Client: Which surface of the target does my minibinder cover? The target is an alcohol dehydrogenase-like C-terminal domain-containing protein from Bacillales.

Target: MPAEWAVPLPKGLTTREAMALGTAGLTAAMSIQKLEDGGVKPGSGPVVVTGASGGVGTLAVSMLAGLGYEVEAVSGKPEAAELLRELGAARILTREELLPAEQRPLDKQRWAGAVDCVGGAMLTNVLSRIQYGGTAACCGLTGGSELTGSVFPFILRGVQLCGIDSVWAPQELRTRLWKRMAGNLKPRGLERLIREVELNDVAEAAQALIAGRSEGRKVVRIAAAGGQ

Starting binder: RSERLEEVKRRVEPVFREVARLFPEPERRRISRLLRQNRNNIPEDENGTFWLEFDLGLLKSLAEIEEADPSFDLDRPRFPFFFIP

Here is the predicted structure of the unmutated complex.
Amino acid sequence: MPAEWAVPLPKGLTTREAMALGTAGLTAAMSIQKLEDGGVKPGSGPVVVTGASGGVGTLAVSMLAGLGYEVEAVSGKPEAAELLRELGAARILTREELLPAEQRPLDKQRWAGAVDCVGGAMLTNVLSRIQYGGTAACCGLTGGSELTGSVFPFILRGVQLCGIDSVWAPQELRTRLWKRMAGNLKPRGLERLIREVELNDVAEAAQALIAGRSEGRKVVRIAAAGGQ
Amino acid sequence: RSERLEEVKRRVEPVFREVARLFPEPERRRISRLLRQNRNNIPEDENGTFWLEFDLGLLKSLAEIEEADPSFDLDRPRFPFFFIP
């Protein structure tokens, strides 16, 4: 294992919690860091999270709300609304509200920033509605990998679009963000999100997720055989 | 101590193969490769319990990214490693 990938478990997270956060937690934290670097602060206006009922999106909602942002959550799952409000979403939007029949190059400004887990046409809509000088972090592609649209958000509103890639994140950034996830980025309601799965039940859990019946942050619990 | 970890890795391997079989080719091959990379990140807690990240949505996303980028280095780790002091 290369030393550059090793990160000490930060104080404030158990091993269980850290593995439940995992790569999705790091992706959410990196997205929020990009908003902060772009000058999007609590009080700058609402921040939209697309794919908010997904793995990264759920954590991003909780982390942003915990930092004091006004969060608007986009979900295609009506049943997720109660959870998203408990995690701190101020407003729940439907996917259809971000997928109009006619996409304008610029629409009425609404959001100071965005964490986009969806990509595709939804990201195009989000960009058309970012406030002057705002920042959108894109980290997912559940709605597609293509990005179409106009340069007008960028050249007329000074919008920044930041790509998020946790795979190549350098060790120094990883260490810093894991410390933050143990502190001011620790998701509110993390215990509510964790779903422990025994090793023998992992394939069944995978089937449930493929069927669209799975929720929460899965973590696999494996007892040591010698300790039995 | 390394014996306990190696025993855990042996128990994990057939489960990963079962998960990969849930997917058609060529996605199955990509999922299998990503799952094999994750075997190096199974930390043990203070009570002797091992914990494994399992995020199938992430695995599917990474498999799609891998397909889109022909320069993608298959030997690079995709998952965080935890070094517990």

Consultant: It covers the target's strand from Arg217 to Ile222, the neighbouring helical face from Leu199 to Ile210, and patches around Met19, Thr23 and Trp168. All structures and binding effects here are computed, not measured.

Client: Take E7M. The binder's Glu7, in the first helix, only grazes the target's Ala225. Where does the mutant land relative to the starting design, our incumbent?

Consultant: On par, by prediction, so the incumbent stays. Met7 finds no steady partner, and this peripheral position probably contributes little.

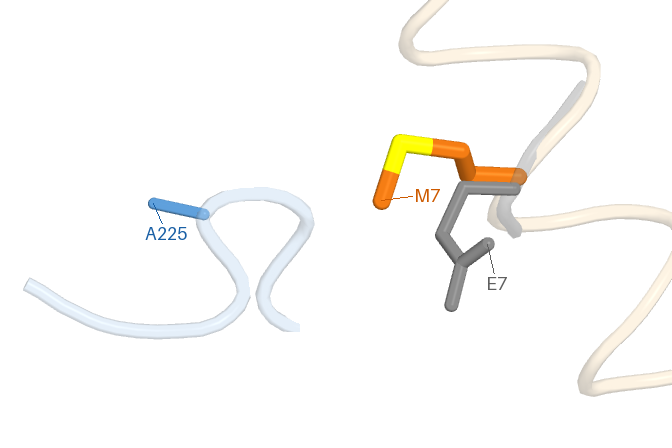
E7M is shown beside target Ala225, with the old side chain gray, the new one orange and target residues blue. Only one of the repeated predictions is pictured each time, with dashes for its possible hydrogen bonds; the text counts only contacts that most of the models share.

Client: Next are L56V and L58I, in the third helix. Leu56 rests on target Ala206, Leu209 and Ile210, and Leu58 on Thr23. Is weaker binding predicted?

Consultant: No, comparable binding is expected, and neither is kept. The shorter Val56 loses Ile210, while Ile58 adds Ala24 and binder Glu53 settles against Thr23. Both replacements remain hydrophobic, which may explain the tolerance.

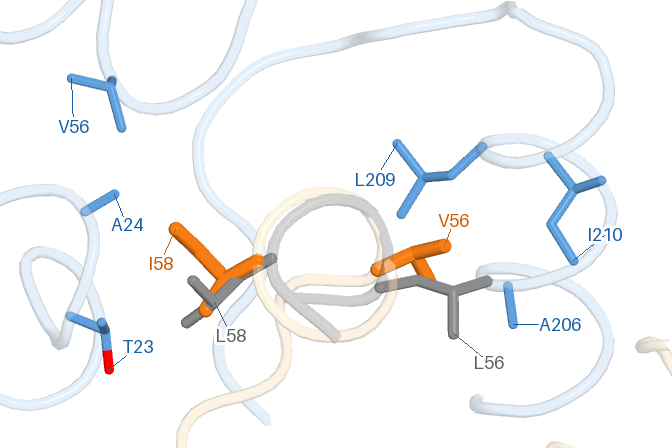
L56V and L58I are shown with target Thr23, Ala24, Ala206, Leu209 and Ile210.

Client: Judge F54D with R76Y, both in loops. Phe54 lies against target Val202, Ala206 and Val220, and Arg76 against Trp168. Does modelled binding drop?

Consultant: Yes, it is predicted to drop, so the pair is discarded. Asp54 leaves that hydrophobic patch and touches Lys218, while Tyr76 meets Val167 and Trp168. Binder Asp55 also loses its salt bridge to Arg217, and Leu56 its contact with Ile210. A carboxylate is costly to bury among nonpolar groups, making F54D the likelier cause, though the changes are not separated.

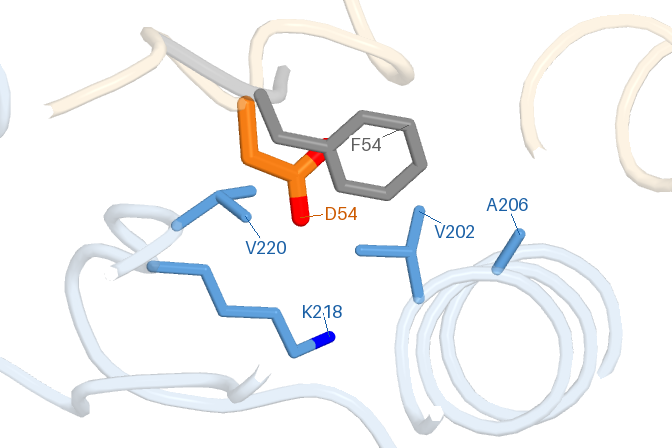
F54D is shown with target Val202, Ala206, Lys218 and Val220.

Client: Glu44, in the binder's first strand, just brushes target Thr15. Which direction does predicted affinity move with E44D?

Consultant: Nowhere, as modelled, and Glu44 stays. Aspartate keeps the charge and the same faint contact, so length seems unimportant here.

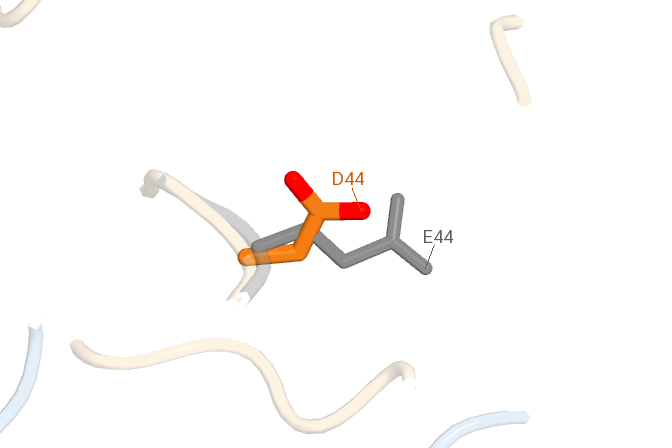
E44D is shown with no target residue near enough to draw.

Client: Quick check on V12I with F83M. Val12, in the first helix, touches target Leu199, and Phe83, in the tail, skims Val7, Pro8 and Leu9. Gain, loss or wash?

Consultant: A predicted wash, so we keep neither. Ile12 adds Ile222. Met83 lies against Ala6 and Pro8 and forms backbone hydrogen bonds with Val7 and Leu9, while binder Pro77 loses Trp5. Added contacts evidently need not improve the prediction.

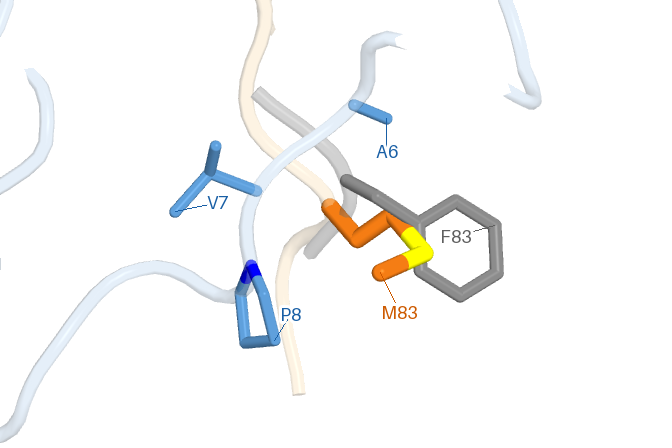
F83M is shown with target Ala6, Val7 and Pro8.

Client: The binder's loop residue Asp55 forms a salt bridge with target Arg217. Where does D55W land against the incumbent?

Consultant: Far below it in predicted binding, and it is rejected. The mutant cannot be placed reliably on the target, so its contacts are unknown. Tryptophan removes the negative charge that complements arginine and adds a bulky ring; either could be responsible.

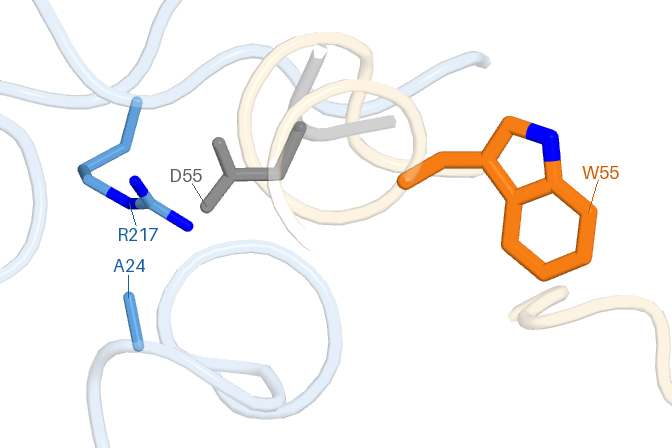
D55W is laid onto the earlier design's pose, with target Ala24 and Arg217.

Client: Now I42S with L52M. Ile42, in a loop, hardly reaches target Ile222. Leu52, in the second strand, leans on Val220 and hydrogen-bonds to it backbone to backbone. Is the mutant predicted to bind less well?

Consultant: No, the prediction is comparable, and the incumbent stands. Ser42 remains marginal. Met52 shifts its side chain to Ile222 but keeps the backbone bond, which may be what counts. Small gains elsewhere, including binder Phe72 against Trp168, bring no net benefit.

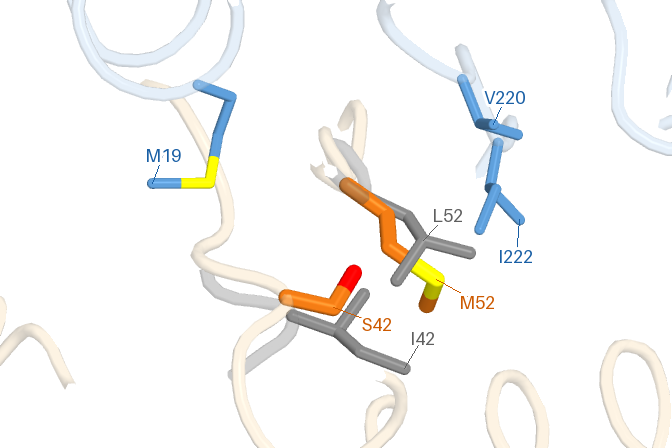
L52M and I42S are shown with target Met19, Val220 and Ile222.

Client: Judge R4S. Arg4, early in the first helix, glances off target Ala224. Does computed binding fall?

Consultant: No, modelled binding holds steady, and Arg4 remains. Ser4 has no lasting contact, and binder Phe50 loses Ala224, suggesting that this edge carries little weight.

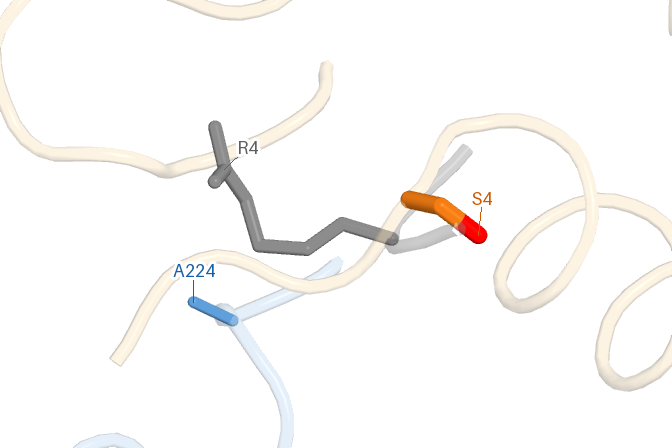
R4S is shown with target Ala224.

Client: Pro77, in the binder's long final loop, sits against target Trp5. Which way does modelled affinity move with P77V?

Consultant: Upward, in the prediction, and this mutant becomes the incumbent. Val77 contacts Val167 instead. Its neighbour Arg78 now lies against Trp5 and Trp168 and makes a backbone hydrogen bond with Val167. Proline's ring restricts the backbone, so removing it plausibly lets the loop settle into a better fit, with valine supplying a nonpolar contact.

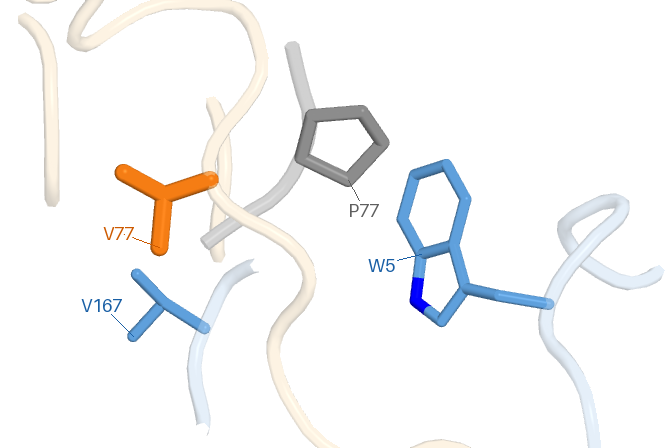
P77V is shown with target Trp5 and Val167.

Client: Consider L52I, where the leucine has its side-chain contact and backbone bond with target Val220. Gain, loss or wash?

Consultant: A computed wash, so Leu52 stays. Ile52 preserves both and adds Ile222. Branched side chains like isoleucine suit strands, but the extra contact appears to matter little.

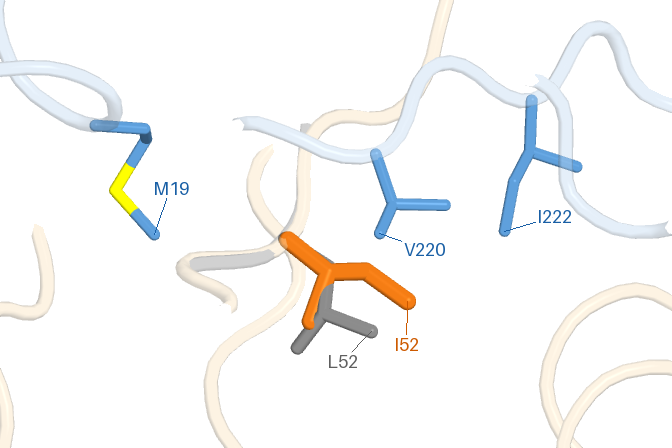
L52I is shown with target Met19, Val220 and Ile222.

Client: Then F72Y with R78Q, in the final loop. Phe72 sits at the fringe of target Val167 and Trp168. Arg78 touches Trp5, Val167, Trp168 and Arg174, and its backbone hydrogen-bonds to Val167 and Arg174. Where does this mutant land?

Consultant: Level with the incumbent in predicted binding, and it is not adopted. Tyr72 rests on Trp168. Gln78 keeps the backbone pairing with Val167, and hydrogen-bonds to Arg174 and the backbones of Val167 and Ala169. Elsewhere, contacts with target Met1 appear, while binder Leu62 loses Val167 and Pro80 loses Thr23. These exchanges may cancel, and arginine's charge seems dispensable.

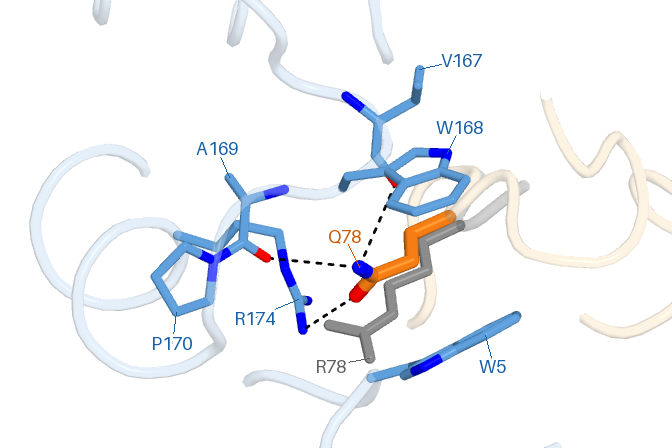
R78Q is shown with target Trp5, Val167, Trp168, Ala169, Pro170 and Arg174.

Client: L52A cuts the leucine lying on target Val220 down to a methyl group. Is weaker binding predicted?

Consultant: No, similar binding is expected, and the incumbent is unchanged. Ala52 loses the side-chain contact, and binder Arg78 slips off Trp168, but the backbone bond to Val220 survives. With methionine, isoleucine and alanine all tolerated, this position seems to work mainly through strand pairing.

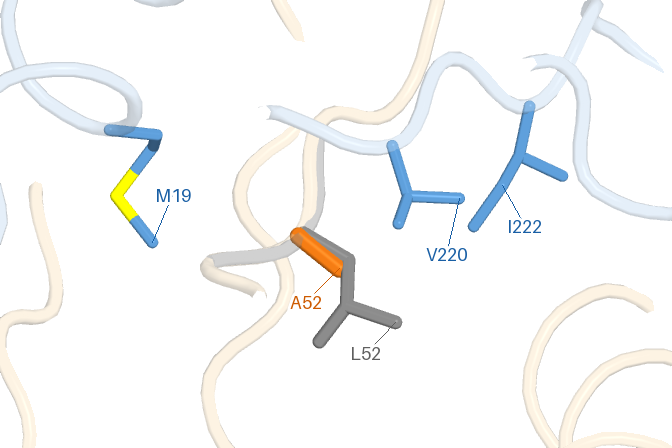
L52A is shown with target Met19, Val220 and Ile222.

Client: Judge V15I. Val15, in the first helix, nestles against target Leu199 and Val202. Does predicted binding drop?

Consultant: No, it is expected to hold, and we stay with valine. Ile15 has the same partners, and binder Ile65 picks up Leu141. The patch apparently accommodates another carbon without rewarding it.

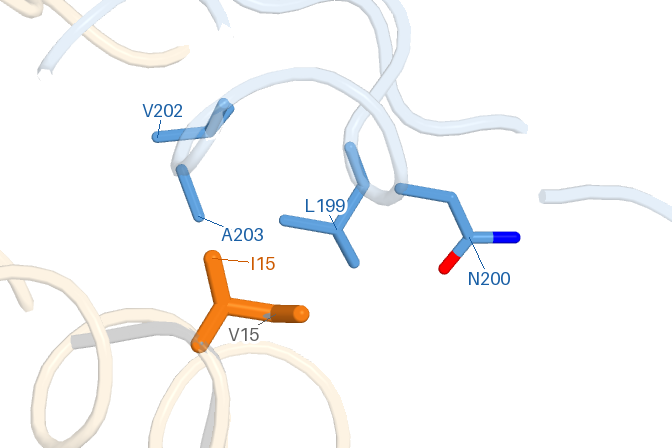
V15I is shown with target Leu199, Asn200, Val202 and Ala203.

Client: What about I42P with P43S? Ile42 has only faint contact with target Ile222, while Pro43, in the first strand, presses on Thr15 and Met19. Which direction does predicted affinity move?

Consultant: Upward, by computation, so both changes join the incumbent. Pro42 sits against Ile222, whereas Ser43 only skims its partners. Binder Val19 gains Val202 and Ile65 gains Leu141, though Leu52's side chain loses Val220 and Arg78 loses Trp168. Moving the proline may set up the entry into the strand better, but the contacts offer no clear explanation, and neither change can be credited alone.

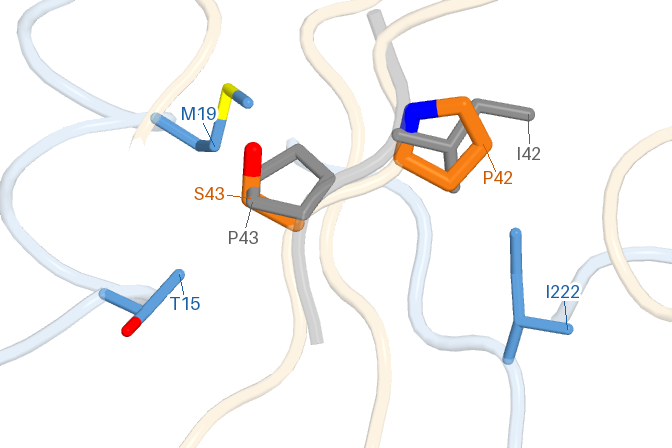
P43S and I42P are shown with target Thr15, Met19 and Ile222.

Client: Quick check on E44Q, with Glu44 still barely within reach of target Thr15. Gain, loss or wash?

Consultant: A wash in the prediction, and it is left out. Gln44 is equally remote. Taken with the aspartate mutant, this suggests that neither charge nor length matters much.

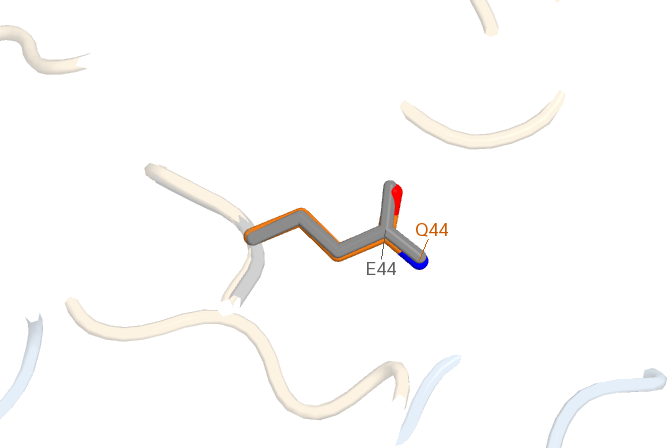
E44Q is shown with no target residue close enough to include.

Client: L62I and E64D are in the third helix, where Leu62 touches target Val167 and Glu64 touches Leu141. Where does the pair land?

Consultant: On par in modelled binding, so neither carries forward. Both new side chains have less reach and only graze those partners, which implies that these contacts are secondary.

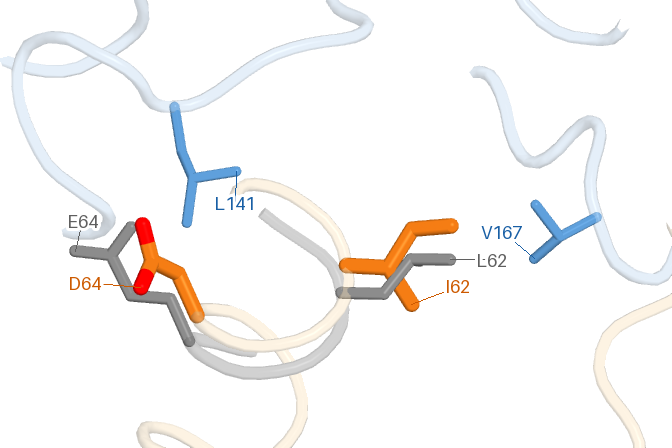
L62I and E64D are shown with target Leu141 and Val167.

Client: Take N40S with L58Y. Asn40, in the second helix, brushes target Met1, and Leu58 rests on Thr23. Is this mutant predicted to bind less well than the incumbent?

Consultant: No, comparable binding is expected, and both are set aside. Ser40 has no stable partner, and Tyr58 stays on Thr23. Binder Phe72 gains Val167, but Leu62 loses it, Arg78 loses its backbone bond to it, and Leu56 loses Ile210. The ring seems to be accommodated through rearrangement, though the contacts don't explain why those losses cost so little.

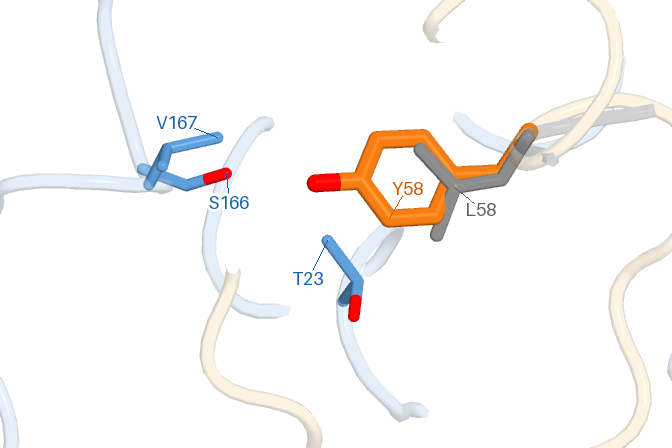
L58Y is shown with target Thr23, Ser166 and Val167.

Client: Judge D73E. Asp73, in the final loop, lies against target Trp168. Does modelled binding drop?

Consultant: No, predicted binding holds steady, and Asp73 is retained. Glu73 keeps the charge and the contact, probably making the two interchangeable. Binder Arg78 adds a hydrogen bond to Ala169's backbone, with no evident benefit.

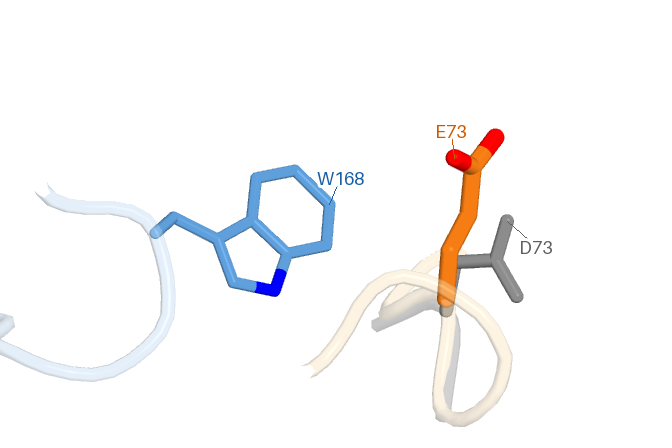
D73E is shown with target Trp168.

Client: Which design is best overall?

Consultant: The incumbent carrying P77V, I42P and P43S. It is predicted to bind far better than the starting design, with a confidently modelled interface.

Final binder: RSERLEEVKRRVEPVFREVARLFPEPERRRISRLLRQNRNNPSEDENGTFWLEFDLGLLKSLAEIEEADPSFDLDRVRFPFFFIP

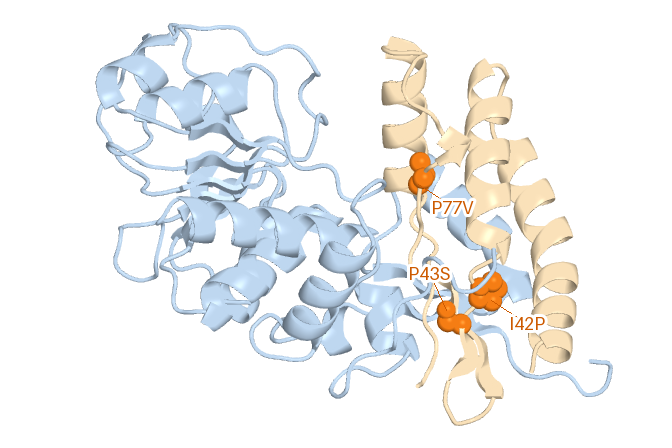
The whole final complex is shown with the target pale blue, the binder pale orange and side chains that differ from the start as orange spheres.

Client: What does this target want from a binder?

Consultant: The predictions favor a strand that pairs with the target's own, binder Phe50 with Ile222 and Leu52 with Val220, the side chain at 52 being quite flexible in identity. Beside it, they favor a hydrophobic residue like Phe54 over Val202, Ala206 and Val220, and Asp55 facing Arg217. Binder Val12, Val15, Val19, Leu22 and Leu56 cover the target's helical face with nonpolar side chains, and modest swaps at 12, 15 and 56 are neutral.

They also favor valine over proline at 77, next to target Val167, and Pro42 together with Ser43. Binder Trp51 and Phe82 make broad contacts but are never varied, so their importance is uncertain. The changes tried at peripheral positions 4, 7, 40 and 44 offer nothing. What the predictions advise against is replacing Asp55 with a bulky uncharged residue and, less certainly, putting a charge in place of Phe54.